User: The target is an Activator of Hsp90 ATPase homologue 1/2-like C-terminal domain-containing protein from Bacillus: MSFAIEIVIKAPMDVVCDYIIEDEKIKEWNTFMIENRYPSNIDKENPRVGDKYISVQKVGKKILEAEVEILEYDTPHIISLGSEMKQGYSAMTYMLEEDEEGTALTLISEYEPSNFYYKIMYKLTGWISRGLAMEQMERLAECVETAYHKEV

The starting minibinder is: RRRRRRIRVIDLDGDGFFSSAESLLFMDFFDDIAEENDDPEDTFEEFVDEVNDYLDENDDDDGDYFDTAEFYERHKDYFSDALDEWKKLANQ

Computed backbone of the complex, before any changes:
């Protein structure tokens, strides 16, 4: 199960990419993020495919800790992240290309339910996720554009 | 309002998904409600209420970009097949 969001952000790819990969910059637009926890064997400054870390997020009163694996890391063009949980497997891919007005960002979201029950539950809940993803991408774009144009 | 951004959703398989953690967290909300409620329609209604509470707590000062109560009422028929599938599963 998958969808894509395309959005144009009026800033260079390197600036947009920084707001996808740098934790403190991610917190400026991602309303769910609390922190990322990195094991001592991971070089946070030089991420590599296969590196795993813990994402800590909050929705309402619920806190979710999820192990995230880096699936692709070719900055500023591609970052792909995967996470396995009881409800299934989820993957998120950010693709950046140059655009006449700045950066064309494509977000690809994929989900494989772990069983038939969660497949049904996704039909009932996934519409919220889609709307929130669009809102988060709009927040990302506004955040990046505000920061970039203010400093330039 | 003049703020129009070019954003498009491309539905590759017909089912949307937010991010790796956030979507699974909303399923966890649903699952918690389903454990306490025997009726799928009541469970879904309560889930929509919890989502509305979440959106109200995390809304900026700008008000709603997405009216979940209106969306629910306008799209009730969207969910009928999924609820029917769940009712069949629950009654097996």
């Amino acid at each position: 199960m998958s969808f894509a969001i395309e959005i144009v952000i009026k800033a260079p790819m390197d600036v947009v990419c920084d707001y996808i990969i740098e934790d403190e910059k991610i917190k400026e637009w991602n309303t769910f993020m609390i922190e990322n926890r990195y094991p001592s064997n991971i070089d946070k400054e030089n991420p590599r495919v296969g590196d795993k870390y813990i994402s800590v997020q909050k929705v309402g009163k619920k806190i979710l800790e999820a192990e995230v694996e880096i699936l692709e890391y070719d900055t500023p063009h591609i970052i792909s992240l995967g996470s396995e949980m009881k409800q299934g497997y989820s993957a998120m891919t950010y693709m950046l290309e140059e655009d006449e007005e700045g950066t064309a960002l494509t977000l690809i979201s994929e989900y494989e339910p772990s069983n038939f029950y969660y497949k049904i539950m996704y039909k009932l809940t996934g519409w919220i996720s889609r709307g929130l993803a669009m809102e988060q991408m709009e927040r990302l774009a506004e955040c990046v554009e505000t920061a970039y144009h203010k400093e330039v | 309002r003049r703020r129009r951004r070019r954003i498009r959703v491309i539905d590759l398989d017909g089912d949307g998904f937010f991010s790796s953690a956030e979507s699974l967290l909303f399923m966890d909300f649903f699952d918690d409600i389903a454990e306490e409620n025997d009726d799928p329609e009541d469970t879904f209604e309560e889930f929509v209420d919890e989502v509305n509470d979440y959106l109200d707590e995390n809304d900026d000062d700008d008000g709603d970009y997405f009216d979940t109560a209106e969306f629910y009422e306008r799209h009730k028929d969207y969910f009928s097949d999924a609820l029917d599938e769940w009712k069949k599963l629950a009654n097996q």

Where do they meet?

Expert: The binder's strand pairs with the target's first strand at A4 and E6. Its first helix lies among target V59, K62, M85 and Y111, while its later helices cover the largely hydrophobic target stretch from Y117 to I128. All structures and outcomes here come from a structure prediction model, so real binding may differ.

User: Each round alters the running best. What does M27N, in the binder's first helix, do?

Expert: It is inferior by the score and is dropped. M27 rests against target Q87, Y111 and Y122, whereas with asparagine the model cannot place the binder reliably. A short polar amide is probably a poor partner for those aromatic rings.

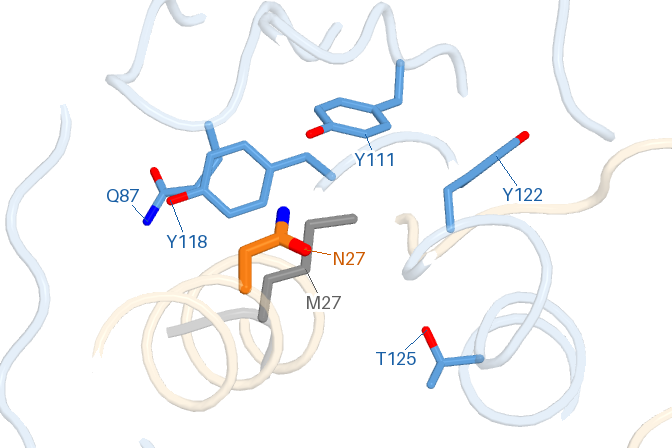
M27N near target Q87, Y111 and Y122, with the old side chain gray, the new one orange and target residues blue. Only one of the repeated predictions is pictured each time, with dashes for its possible hydrogen bonds; the description keeps to bonds found in a majority of the models.

User: And E22Q, in the same helix?

Expert: The score is essentially unchanged, so E22 stays. Glutamine still touches target F32 but loses Q57, with small shifts elsewhere. The negative charge seems to matter little here.

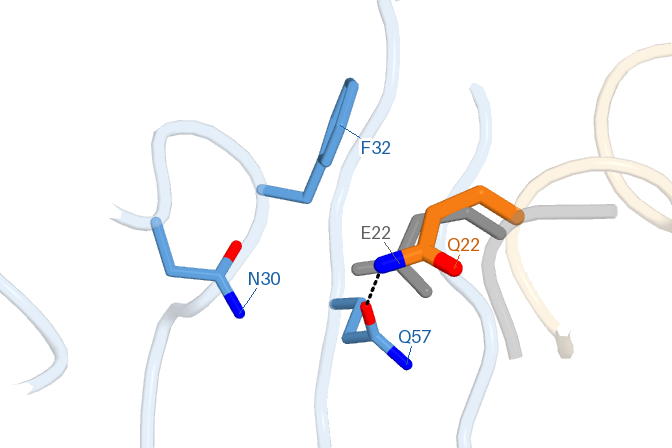
E22Q with target F32 and Q57.

User: What about G14Q/L25Y?

Expert: By the score the pair is inferior, and it is discarded. Binder loop residue G14 has no lasting contact, while L25, in the first helix, nestles against target V59, K62 and L64. The variant's placement is uncertain. Tyrosine may crowd that patch, or the loop may need glycine's flexibility.

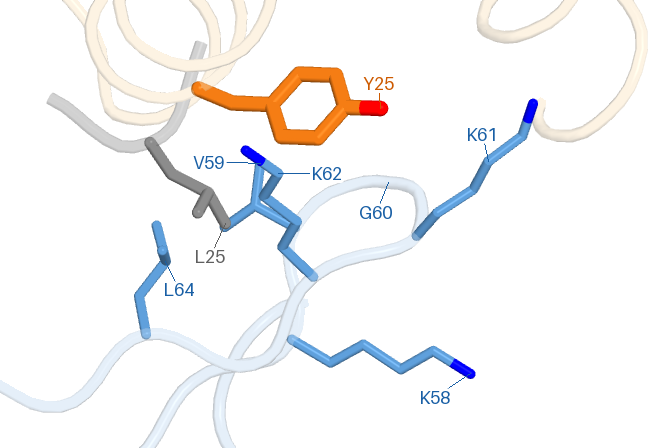
L25Y with target V59, K62 and L64.

User: How does the loop replacement Y65D fare?

Expert: It is inferior by the score, so Y65 remains. The binder's ring lies against target E135, and no dependable complex emerges with aspartate. It plausibly removes a contact surface while bringing negative charge near target E135 and E138.

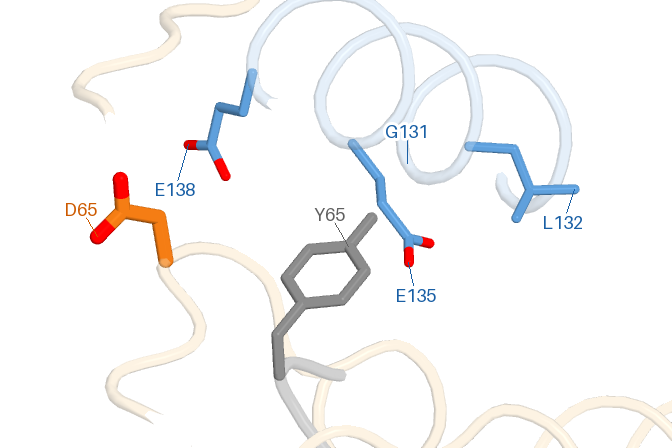
Y65D, laid onto the earlier design's pose, with target E135 and E138.

User: What happens with E85R, in the binder's fourth helix?

Expert: The variant is far inferior by the score and is set aside. E85 touches target I120 and forms a salt bridge with K123. Arginine leaves the binding mode unresolved, perhaps because attraction to that lysine turns into repulsion.

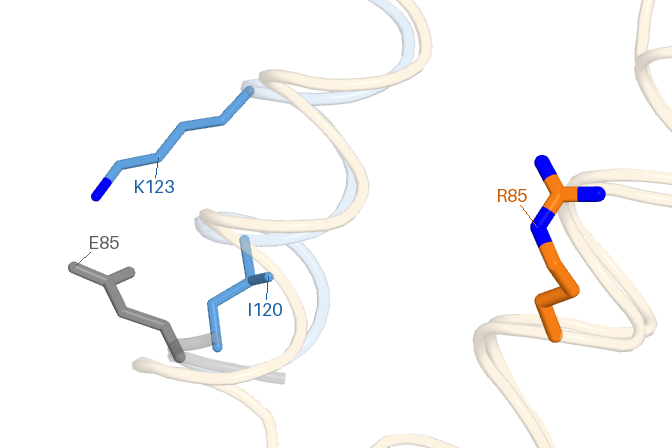
E85R, laid onto the earlier design's pose, with target I120 and K123.

User: And F44K, in the second helix?

Expert: The score rates it far inferior, and F44 is retained. The phenylalanine leans on target L124, but the lysine variant has no trustworthy arrangement. A charge is likely costly on this greasy surface, and may also disturb the binder's own core.

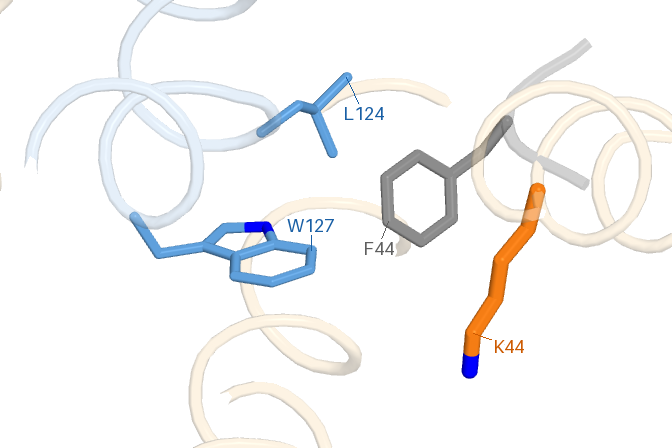
F44K with target L124 and W127.

User: What comes of L55Y/W86L?

Expert: This pair is superior by the score and becomes the running best. In the binder's second helix, L55 only grazes target L132, while Y55 settles against it and hydrogen-bonds to the I128 backbone. In the fourth helix, leucine keeps W86's contact with target I120 and trades L124 for Y117. Either replacement could be responsible.

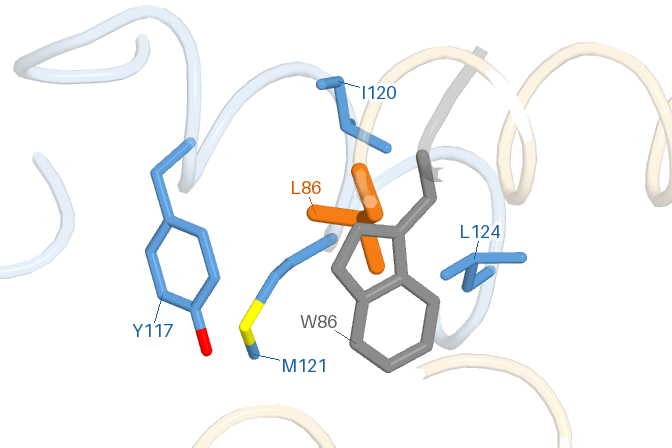
W86L with target Y117, I120 and L124.

User: What about D31E, in the first helix?

Expert: It is superior by the score and joins the running best. Both acids hydrogen-bond to target Y117, but glutamate also lies against that residue. Its extra methylene probably gives more reach and contact surface with the same charge.

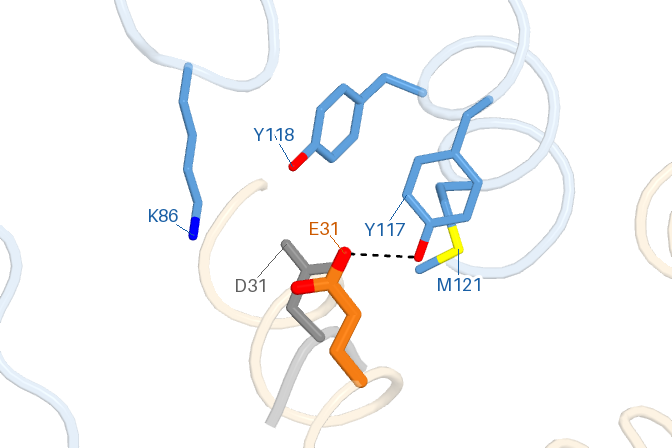
D31E with target Y117, Y118 and M121.

User: How does R8M/F79L do?

Expert: Far inferior by the score, so neither is kept. Binder R8 holds target E6 through both backbone pairing and a salt bridge, and F79, in the fourth helix, contacts target L124 and W127. The model finds no convincing fit for the variant. Methionine cannot form the salt bridge and leucine offers less surface, but their effects cannot be separated.

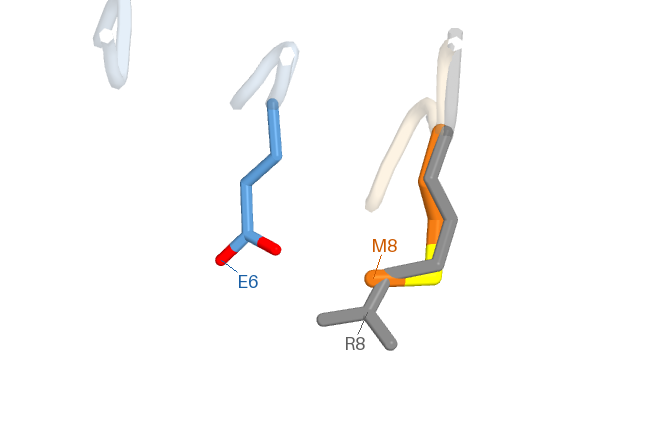
R8M with target E6.

User: And D15N/F44L?

Expert: The result is far inferior by the score and is dropped. Binder loop residue D15 just brushes target M1, while F44 meets L124. With both replaced, the docking is uncertain. Alongside F44K, this suggests that position 44 needs a large aromatic ring, although D15N may contribute.

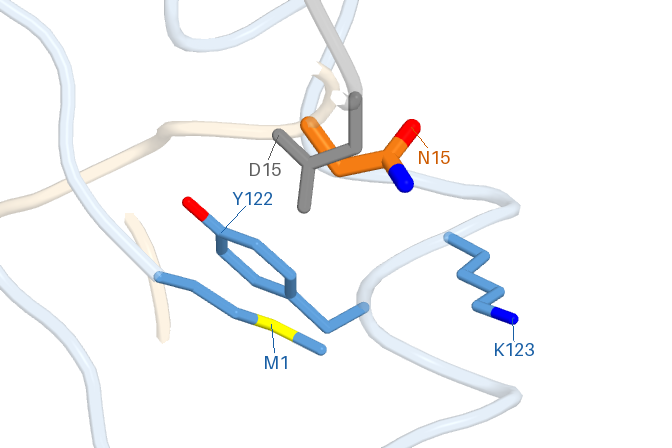
D15N with target M1, Y122 and K123.

User: What does Y65L do?

Expert: It is about level by the score, and the running best keeps Y65. The binder's tyrosine now touches target M134 and E138, hydrogen-bonding to the latter. Leucine preserves both contacts without the bond. Given the aspartate result, uncharged bulk appears more important here than the hydroxyl.

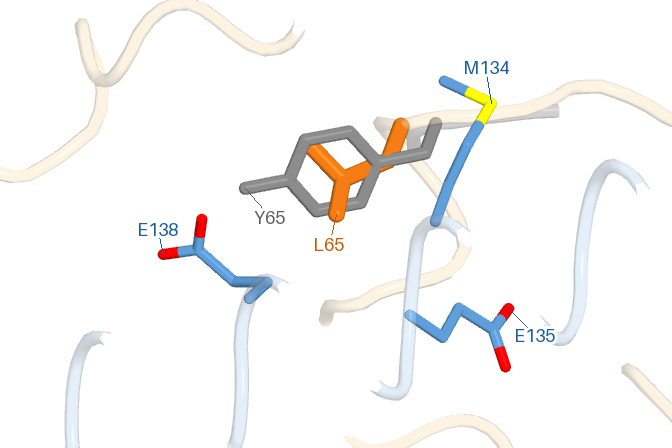
Y65L with target M134 and E138.

User: What about S19F/F71E?

Expert: The pair is far superior by the score, and both replacements enter the running best. In the loop before the binder's first helix, F19 keeps serine's backbone hydrogen bond to target S109 and its contacts with Y111 and Y122, then adds M85 and S90. In the third helix, E71 touches target W127 as F71 does and gains a salt bridge with R130. A better-filled pocket and a new charge pair could both help, but neither is tested alone.

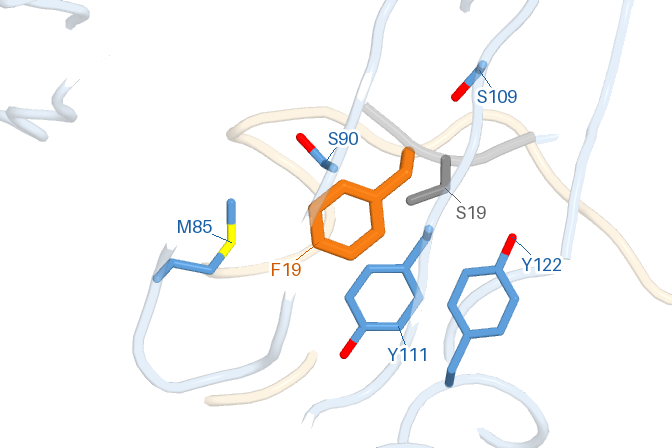
S19F with target M85, S90, S109, Y111 and Y122.

User: How does F17G/F30L turn out?

Expert: By the score it is far inferior, and it is not adopted. Glycine keeps the binder loop's backbone hydrogen bond to target Y122 but loses the ring's contacts with Y122, G126 and W127. In the first helix, L30 reaches the same target residues as F30: M121, L124 and T125. That points toward F17G as the larger cost, without proving it.

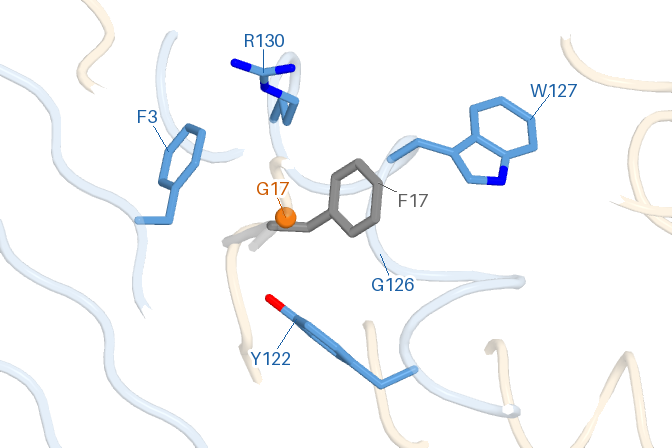
F17G with target Y122, G126 and W127.

User: And L12F/D59V, both in binder loops?

Expert: They are far inferior by the score and are discarded. F12 adds target F3 to leucine's contacts with S2 and A4, and V59 reaches target E135, where D59 has no regular partner. Elsewhere, binder I7, F18 and F44 lose touch with target I5, L132 and W127, respectively. With gains as well as losses, the contacts do not clearly explain the drop.

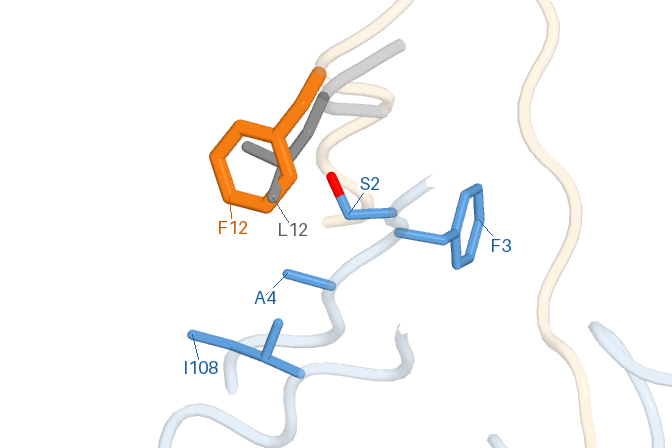
L12F with target S2, F3 and A4.

User: What does the loop replacement D13S do?

Expert: It proves far inferior by the score, so D13 stays. The binder's aspartate touches target M1 and hydrogen-bonds to both the backbone and side chain of S2. Serine still touches M1 but has only a backbone-to-backbone bond with S2. The carboxylate may anchor this loop at the target's N-terminus.

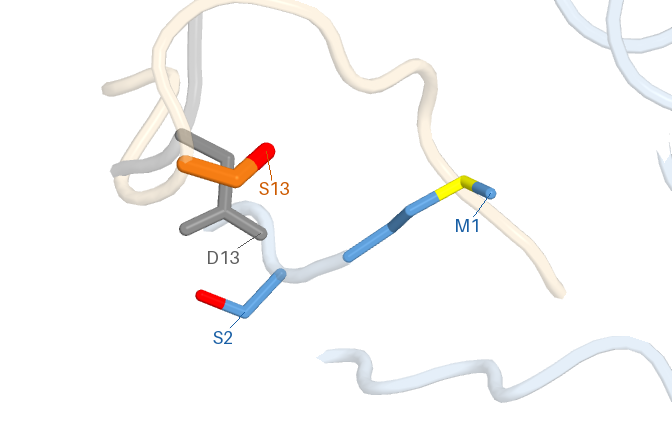
D13S with target M1 and S2.

User: Which design is best overall?

Expert: The one carrying S19F/D31E/L55Y/F71E/W86L is far superior to the start by the score, with a confidently predicted interface, although Y55's contacts do not persist in it. Its sequence is: RRRRRRIRVIDLDGDGFFFSAESLLFMDFFEDIAEENDDPEDTFEEFVDEVNDYYDENDDDDGDYFDTAEEYERHKDYFSDALDELKKLANQ

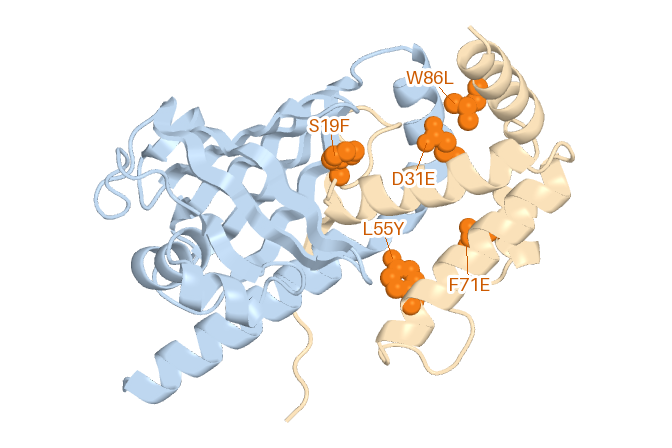
The final complex, with the target pale blue, the binder pale orange and side chains that differ from the start as orange spheres.

User: What does this target want from a binder?

Expert: The predictions favor backbone pairing with the target's first strand through binder R8 and I10, with an aspartate at binder position 13 to hold target S2. They also favor broad hydrophobic coverage: binder F17 and F44 against target W127, F18 against F3 and L132, F19 and M27 against Y111 and Y122, and L86 against Y117 and I120.

Around that core, the favored polar partners are binder E31 for target Y117, E71 for R130 and R8 for E6. Support for F17, F19, E71, L86 and R8 comes from paired replacements, so it is less certain, and F18 and I10 are judged from contacts alone.

Binder position 22 tolerates glutamine, and 65 tolerates leucine. The predictions argue against shortening D13, putting asparagine at 27 or lysine at 44, and placing like charges together, as with an acid at 65 or arginine at 85. Extra hydrophobic contacts alone do not ensure stronger predicted binding.